# Editing a minibinder against a PaaI family thioesterase

How can a small helical protein grip a surface that mixes nonpolar patches, exposed backbone and charges of both signs? This site on a PaaI family thioesterase from Nocardioides poses that problem for a 73-residue minibinder.

Target sequence: MTTEVSDELVGWFNALPISELLGLRCVEVRSDGALVEVHVQDCHRNPDGHVSGAVIAGAADVAAGIAVTGATGQDSATGDLSVHFLAPARSGPLRVEVEILRRGRRTCVPQVKVFDGTGRLCAAATGTWMLRDQPIEVG

Starting binder: SEDEKEARELFFYMFLLYIAVKKHDGPKAEEAVKILEKARELLRDDDIDREIIDEARKLAEEALRLYEEILAQ

The two are predicted to dock like this:
């Protein structure tokens, strides 16, 4: 039951239109985090060939939301997100690692690290997700 | 703490079971959803202790039994 449902949840995230747009592949959802890849396409790059900061910030937001959903089972919205761009990202796939730092009754605080295909830390983010009382509807 | 980790894992398990149950209709599925919602509410509080974890686990086990009965039909 748990393995099959967990794979279904991952598939649900991968089927979201925003995941397709940003080249996201959810790899894993855990009780305390998530792992997401960005499969970089030409449209994600700046003219200099680096992955756009907008794509990295969007990937961080979506991946954090995936982790919050797994950790809480609740509908939620981004309250805030601060992204620090630490190094240029060129080679993909990007690896987006999310860890839940705090789960409260009304808020959830994820921490995000983004690595490029060489393993270099390219961005870090944290923020606050606002939880609604409603369970999320999967499917 | 070990209790906090257990509570997180139980919460995640109940979420997966909730997803599974929600694919079904009928009174057993509706009852299982209500049980899981009650159990989730117990674990949402900041002051989680062993008694709360044990109560939530019993509720999750009852919801699992209802789910298994649904599958046996």
């Amino acid at each position: 039951m748990t393995t099959e449902v967990s794979d279904e949840l991952v598939g649900w995230f991968n089927a979201l239109p925003i995941s397709e747009l940003l080249g996201l592949r959810c790899v894993e959802v855990r009780s305390d985090g998530a792992l997401v890849e960005v499969h970089v396409q030409d449209c994600h790059r700046n003219p200099d060939g680096h992955v756009s900061g907008a794509v990295i910030a969007g990937a961080a937001d979506v991946a954090a939301g995936i982790a919050v959903t797994g950790a809480t089972g609740q509908d939620s919205a981004t309250g805030d997100l601060s992204v620090h761009f630490l190094a240029p990202a060129r080679s993909g796939p990007l690896r987006v690692e999310v860890e839940i730092l705090r789960r409260g009754r009304r808020t959830c605080v994820p921490q995000v690290k983004v690595f490029d295909g060489t393993g270099r830390l390219c961005a870090a983010a944290t923020g606050t997700w606002m939880l609604r009382d409603q369970p999320i509807e999967v499917g | 703490s070990e209790d906090e980790k257990e509570a997180r894992e139980l919460f995640f398990y109940m979420f997966l079971l909730y997803i599974a149950v929600k694919k079904h209709d009928g009174p057993k599925a509706e009852e299982a959803v209500k049980i899981l919602e009650k159990a989730r509410e117990l674990l949402r509080d900041d002051d989680i202790d062993r008694e709360i974890i044990d109560e939530a686990r019993k509720l999750a086990e009852e919801a699992l039994r209802l789910y298994e009965e649904i599958l046996a039909q």

All structures and binding outcomes here are computed predictions, and none is an experimental measurement. Each mutant is made from the incumbent, the best design so far. Edited residues belong to the binder, and the partners they touch belong to the target.

## E9N/R40L/D46S

Q: R40 hydrogen-bonds to the target's D133 backbone, while E9 grazes S31 and D46 grazes R102, G104 and R105. Does E9N/R40L/D46S compromise recognition?

A: Yes, predicted recognition is severely compromised, and the starting design stays. No reliable complex emerges, so contacts cannot identify the cause.

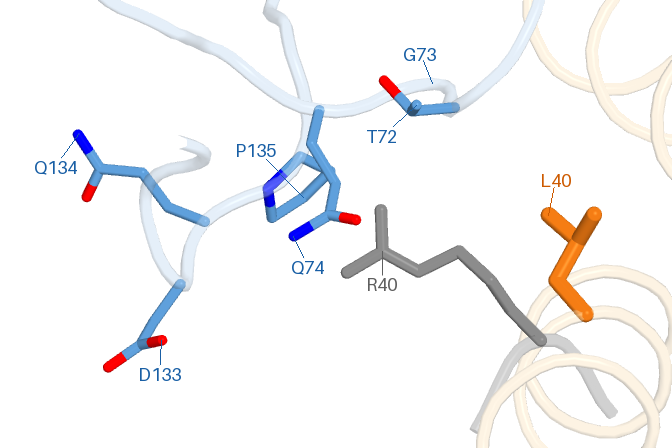
R40L near target D133 and P135, with the old side chain gray, the new one orange and target residues blue. Each close-up shows one of several predicted models, with close polar atoms joined by dashes; the description keeps to bonds found in a majority of the models.

## L16I/E37D/E41P

Q: L16 rests against target T2, V5 and S6, E37 brushes P135, and E41 pairs with R105. If I introduce L16I/E37D/E41P, what happens to binding?

A: Predicted binding decreases sharply, leaving no dependable pose. Proline may disrupt the binder's second helix, though its effect is not isolated.

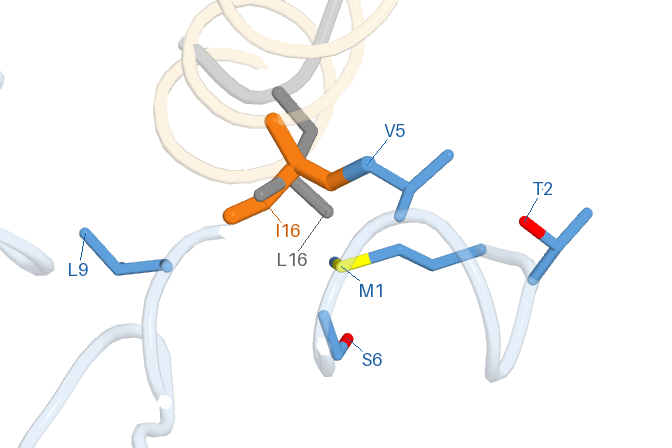
L16I beside target T2, V5 and S6.

## R8G/Y18R

Q: Binder R8 skims target S31, D32, I100 and R103, and Y18 lies against P135. Tell me if R8G/Y18R compromises binding.

A: It doesn't; it strengthens predicted binding, and this mutant becomes the incumbent. R18 keeps the P135 contact and forms a salt bridge to target E137, as does binder K22. G8 makes only glancing contact. Charge pairing plausibly helps, although either edit could contribute.

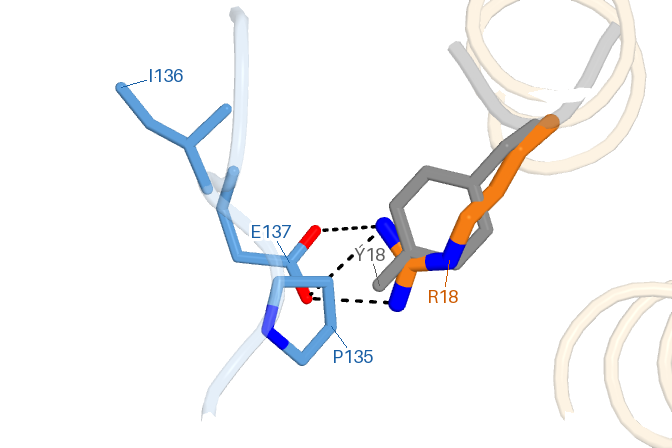
Y18R beside target P135, I136 and E137.

## E9R/E41S

Q: E9 grazes target S31, and E41 forms a salt bridge with R105. Does E9R/E41S compromise recognition?

A: Yes, modelled recognition is compromised. R9 still only grazes S31, while S41 has no lasting partner. Serine may be too short to engage R105.

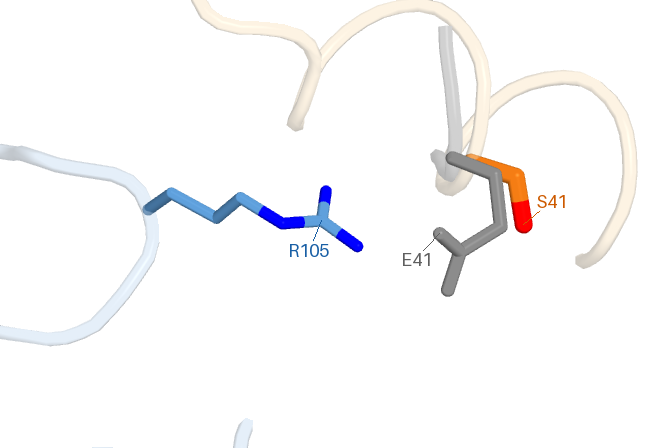
E41S near target R105.

## F11N/Y13F/L43T

Q: F11 leans on target T72 and R103, Y13 covers M1 and T2, and L43 has no stable contact. What happens to binding with F11N/Y13F/L43T?

A: Predicted binding increases, and all three edits carry forward. N11 hydrogen-bonds to the backbone of target A71 and T72, F13 keeps the same partners, and T43 brushes R103. A small amide seems suited to exposed backbone, but cannot take sole credit.

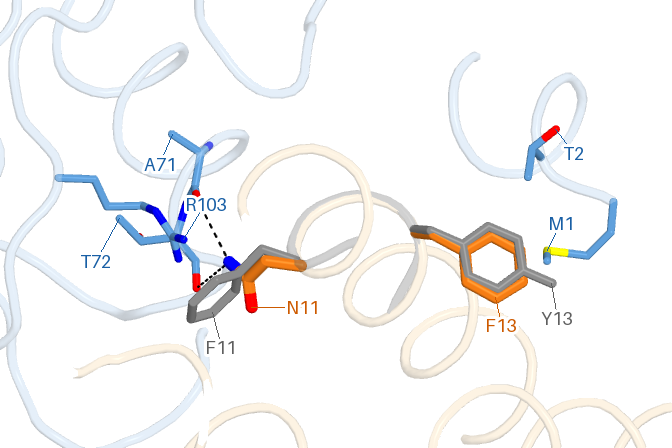
F11N and Y13F with target M1, T2, A71, T72 and R103.

## F15G/R44D

Q: F15 nestles among target L9, T69, G70, G73, I136 and V138. R44 contacts Q74, bonds to the R105 backbone and pairs with D133. Tell me if F15G/R44D compromises binding.

A: Yes, computed binding is badly compromised, with no convincing placement. Glycine removes a large nonpolar surface, and aspartate may repel D133.

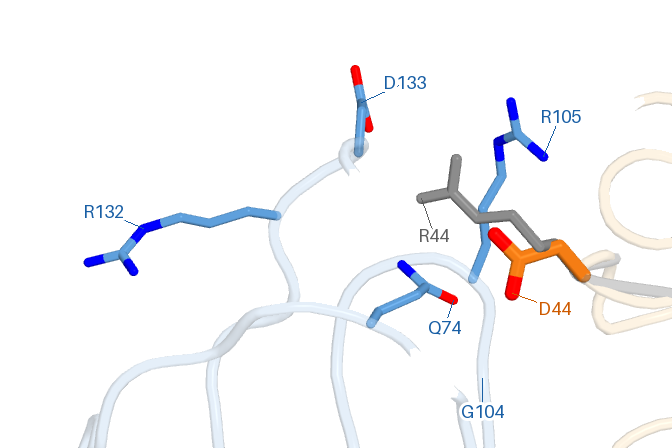
R44D, overlaid on the earlier design's pose, near target Q74, R105 and D133.

## F12Q/K23N/I48W

Q: F12 covers target V29, R30, S31 and G70, K23 pairs with E8, and loop residue I48 has no regular partner. Does F12Q/K23N/I48W compromise recognition?

A: Yes, predicted recognition suffers greatly, and the binder's position becomes uncertain. Losing both an aromatic ring and a salt bridge could explain this.

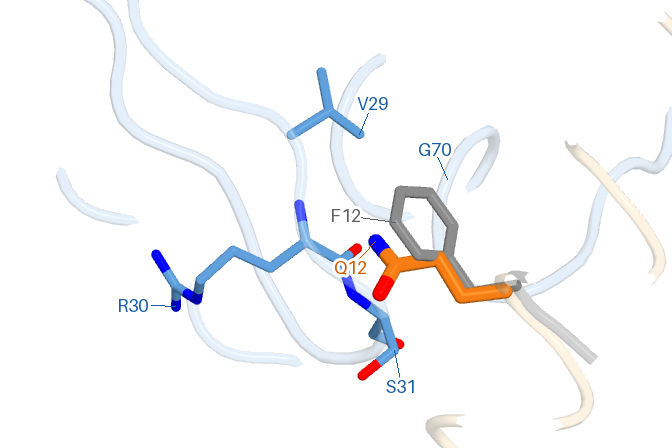
F12Q, overlaid on the earlier design's pose, near target V29, R30, S31 and G70.

## R40M

Q: R40, on the second helix, bonds to the target's D133 backbone and touches P135. Suppose I introduce R40M: what happens to binding?

A: Predicted binding increases, giving a new incumbent. M40 settles against target G73, while binder F15 loses its G70 contact. A flexible nonpolar chain apparently suits this spot better than a charged one.

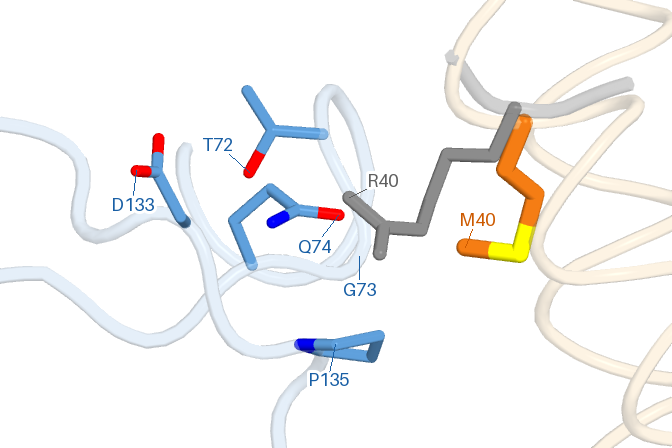
R40M among target G73, D133 and P135.

## F12L/K34R/M40R

Q: F12 covers target V29, R30, S31 and G70, K34 lacks a steady partner, and M40 touches G73. Tell me if F12L/K34R/M40R compromises binding.

A: Yes, modelled binding is much weaker. L12 misses V29, R34 stays unengaged, and R40 returns to D133 and P135. Undoing R40M probably hurts, and the smaller leucine may add to the cost.

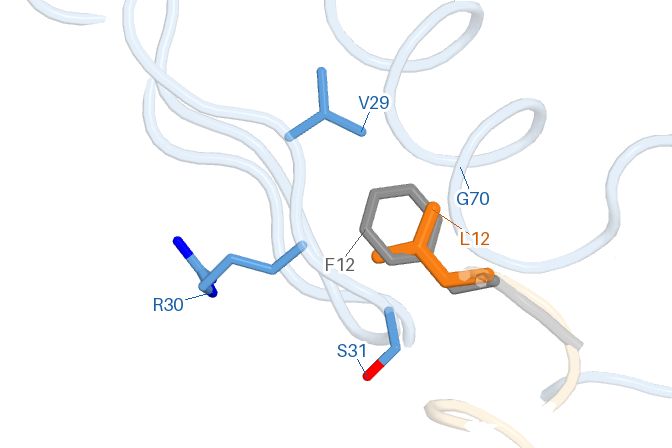
F12L beside target V29, R30, S31 and G70.

## E41Y

Q: E41, on the second helix, pairs with target R105. Does E41Y compromise recognition?

A: No, predicted recognition is essentially unaffected, and the incumbent keeps E41. Y41 lies against R105 and hydrogen-bonds to it through its own backbone, while binder R44 loses its D133 salt bridge. Gains and losses may cancel.

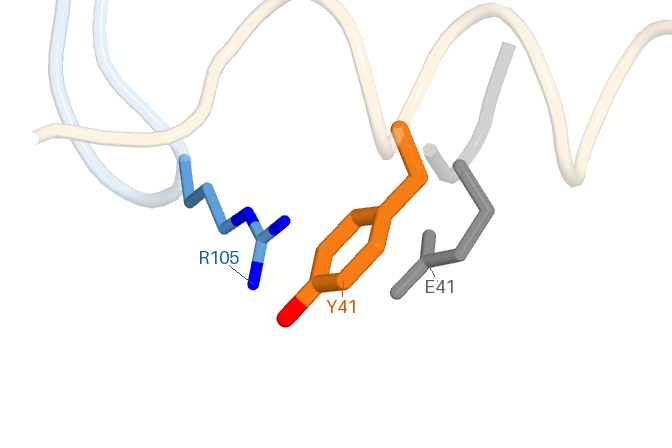
E41Y beside target R105.

## F15S

Q: F15, on the first helix, sits among target L9, T69, G73, I136 and V138. What happens to binding if I introduce F15S?

A: Predicted binding decreases steeply. S15 only just reaches G73. This lone edit shows that the position matters, probably because the ring fills a largely nonpolar hollow that serine cannot.

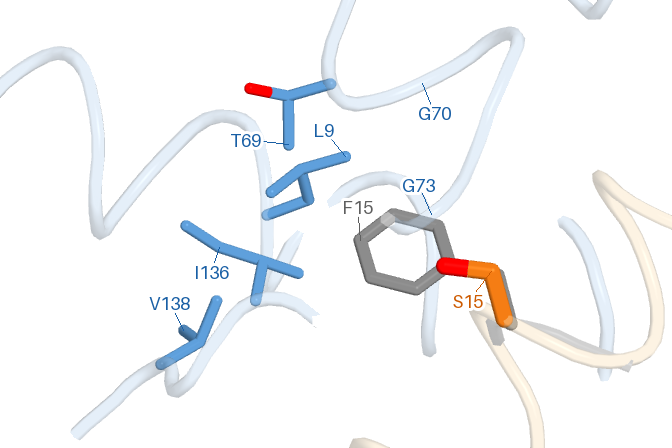
F15S among target L9, T69, G73, I136 and V138.

## F15V/R18G/E37D

Q: F15 occupies that hollow, R18 engages target P135, I136 and E137, and E37 touches P135. Tell me if F15V/R18G/E37D compromises binding.

A: Yes, computed binding is heavily compromised, without a trustworthy pose. Valine may be too small despite being nonpolar, and glycine cannot pair with E137.

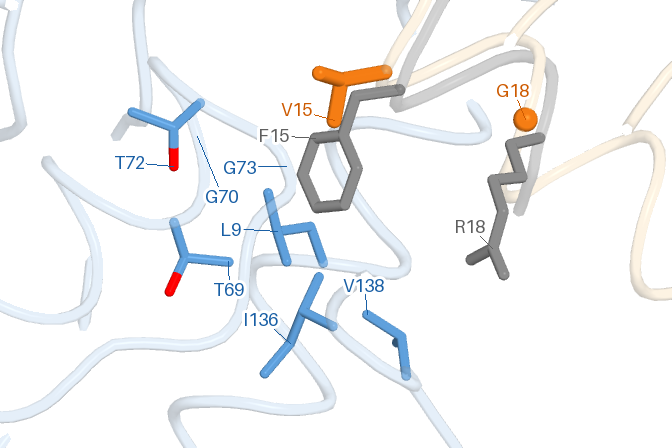
F15V and R18G with target L9, T69, I136 and V138.

## A7W/F12Q/T43S

Q: A7 grazes target R103, F12 covers V29, R30, S31 and G70, and the T43 backbone bonds to R103. Does A7W/F12Q/T43S compromise recognition?

A: Yes, predicted recognition is far poorer. Q12 hydrogen-bonds to the backbone of R30, S31 and G70 but misses V29, while W7 and S43 merely brush the target. The new bonds seem a poor substitute for aromatic packing, though the other edits may share the blame.

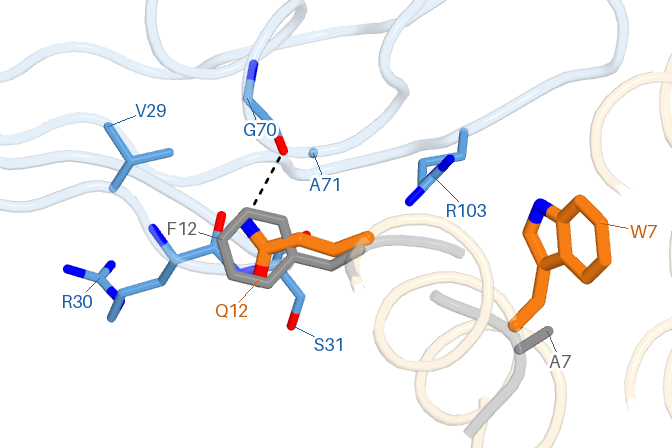
F12Q and A7W with target V29, R30, S31, G70 and R103.

## F15G/L16I/L17I

Q: F15 fills its hollow, L16 meets target T2, V5 and S6, and L17 touches M1. What does F15G/L16I/L17I do to binding?

A: Modelled binding drops drastically, and no clear arrangement emerges. Losing the ring is the likeliest cause, and glycine followed by two beta-branched residues may also weaken the helix.

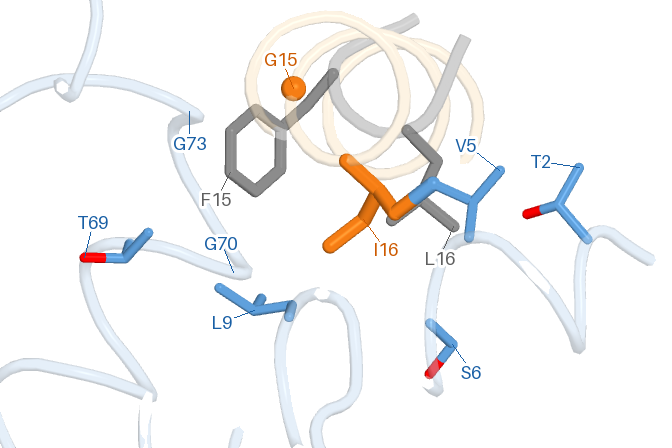
L16I and F15G with target T2, V5, S6, L9 and T69.

## L16Q

Q: L16 rests on T2, V5 and S6 in the target's N-terminal helix. Tell me if L16Q compromises binding.

A: Yes, predicted binding is compromised. Q16 keeps V5 and reaches M1 but loses T2 and S6. Its polar amide probably fits this helical face less well than leucine does.

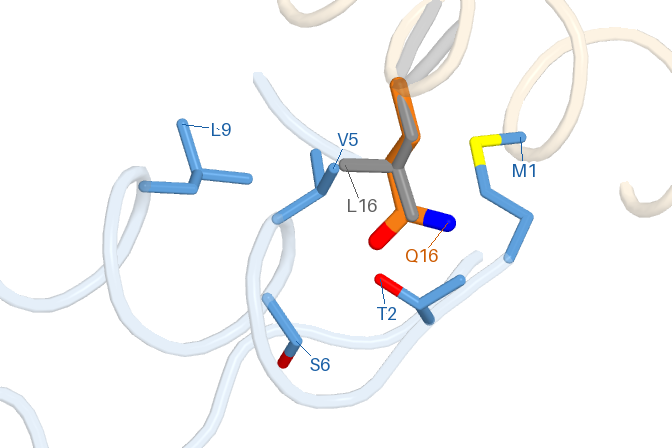
L16Q beside target M1, T2, V5 and S6.

## A7L/F13E/F15Q

Q: A7 skims target R103, F13 covers M1 and T2, and F15 fills the hollow. Does A7L/F13E/F15Q compromise recognition?

A: Yes, computed recognition deteriorates greatly. L7 has no stable contact and E13 scarcely reaches T2. Q15 bonds to the backbone of G70 and G73 but loses the ring's nonpolar partners, and binder N11 loses its hydrogen bonds. Trading aromatic surface for polar groups again appears costly.

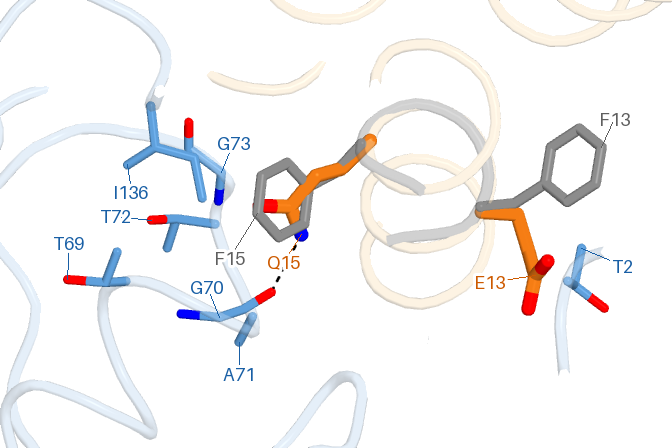
F15Q and F13E with target T2, G70, G73 and I136.

## L17F/R44Q

Q: L17 touches target M1. R44 contacts Q74, pairs with D133 and bonds to the backbone of R105 despite their like charges. If I introduce L17F/R44Q, what happens to binding?

A: Predicted binding decreases. F17 keeps M1, while Q44 shifts to T72, R103 and G104. The D133 salt bridge disappears, as does that between binder D45 and target R105, which may explain the decline.

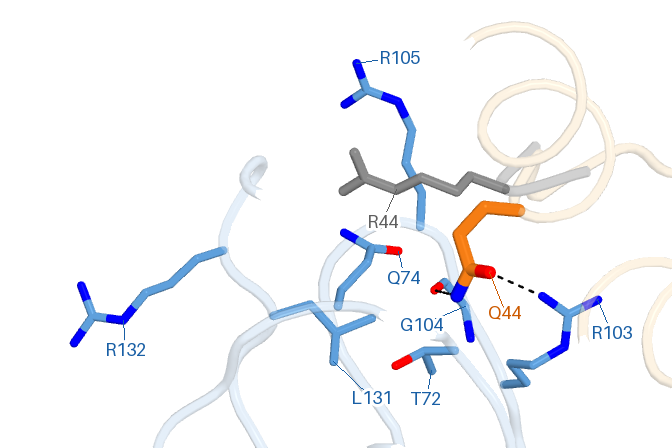
R44Q among target T72, Q74, R103, G104 and R105.

## E41Y/D46S

Q: E41 pairs with target R105, and loop residue D46 pairs with R102 and bonds to the R105 backbone. Tell me if E41Y/D46S compromises binding.

A: No, predicted binding is about the same, so the incumbent stays. Y41 lies against R105 and hydrogen-bonds to it, while S46 only grazes R102. The D46 salt bridge seems dispensable, at least alongside Y41.

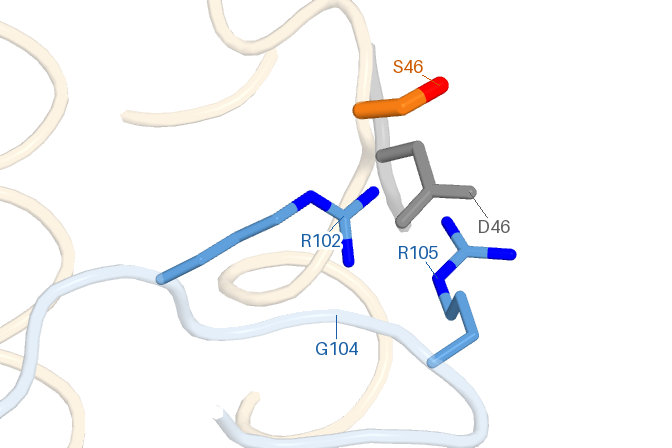
D46S near target R102, G104 and R105.

## The design with R8G/F11N/Y13F/Y18R/R40M/L43T

The last incumbent is the best design overall. It is predicted to bind far better than the start, with a confidently modelled interface.

Final binder: SEDEKEAGELNFFMFLLRIAVKKHDGPKAEEAVKILEKAMELTRDDDIDREIIDEARKLAEEALRLYEEILAQ

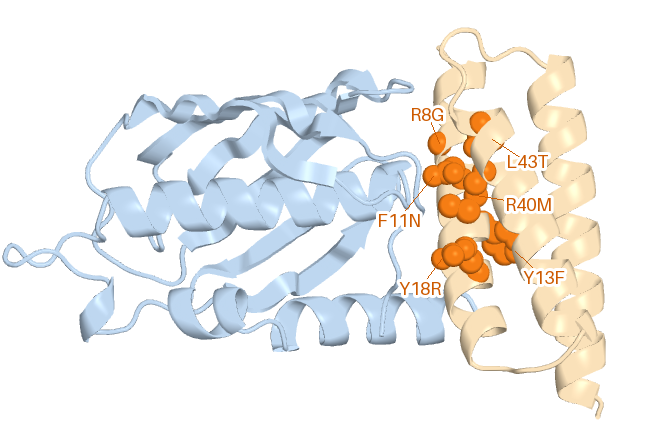
The final complex, with the target pale blue, the binder pale orange and side chains that differ from the start as orange spheres.

## What this target wants

The predictions favor a nonpolar core on the binder's first helix. The clearest cases are aromatic F15, amid target L9, I136 and V138, and L16 against the target's N-terminal helix. Combined edits also support F12 against target V29.

Around this core, the favored design offers N11 to exposed target backbone and R18 to target E137, although neither is tested alone. On the second helix, predictions prefer methionine to arginine at position 40 and lean toward keeping R44 near target D133. Position 41 accepts glutamate or tyrosine, both of which reach target R105.

The models argue against small or polar replacements at binder positions 12 and 15, even those that add hydrogen bonds, and against glutamine at 16. More tentatively, they disfavor proline or serine at 41 and an acid at 44.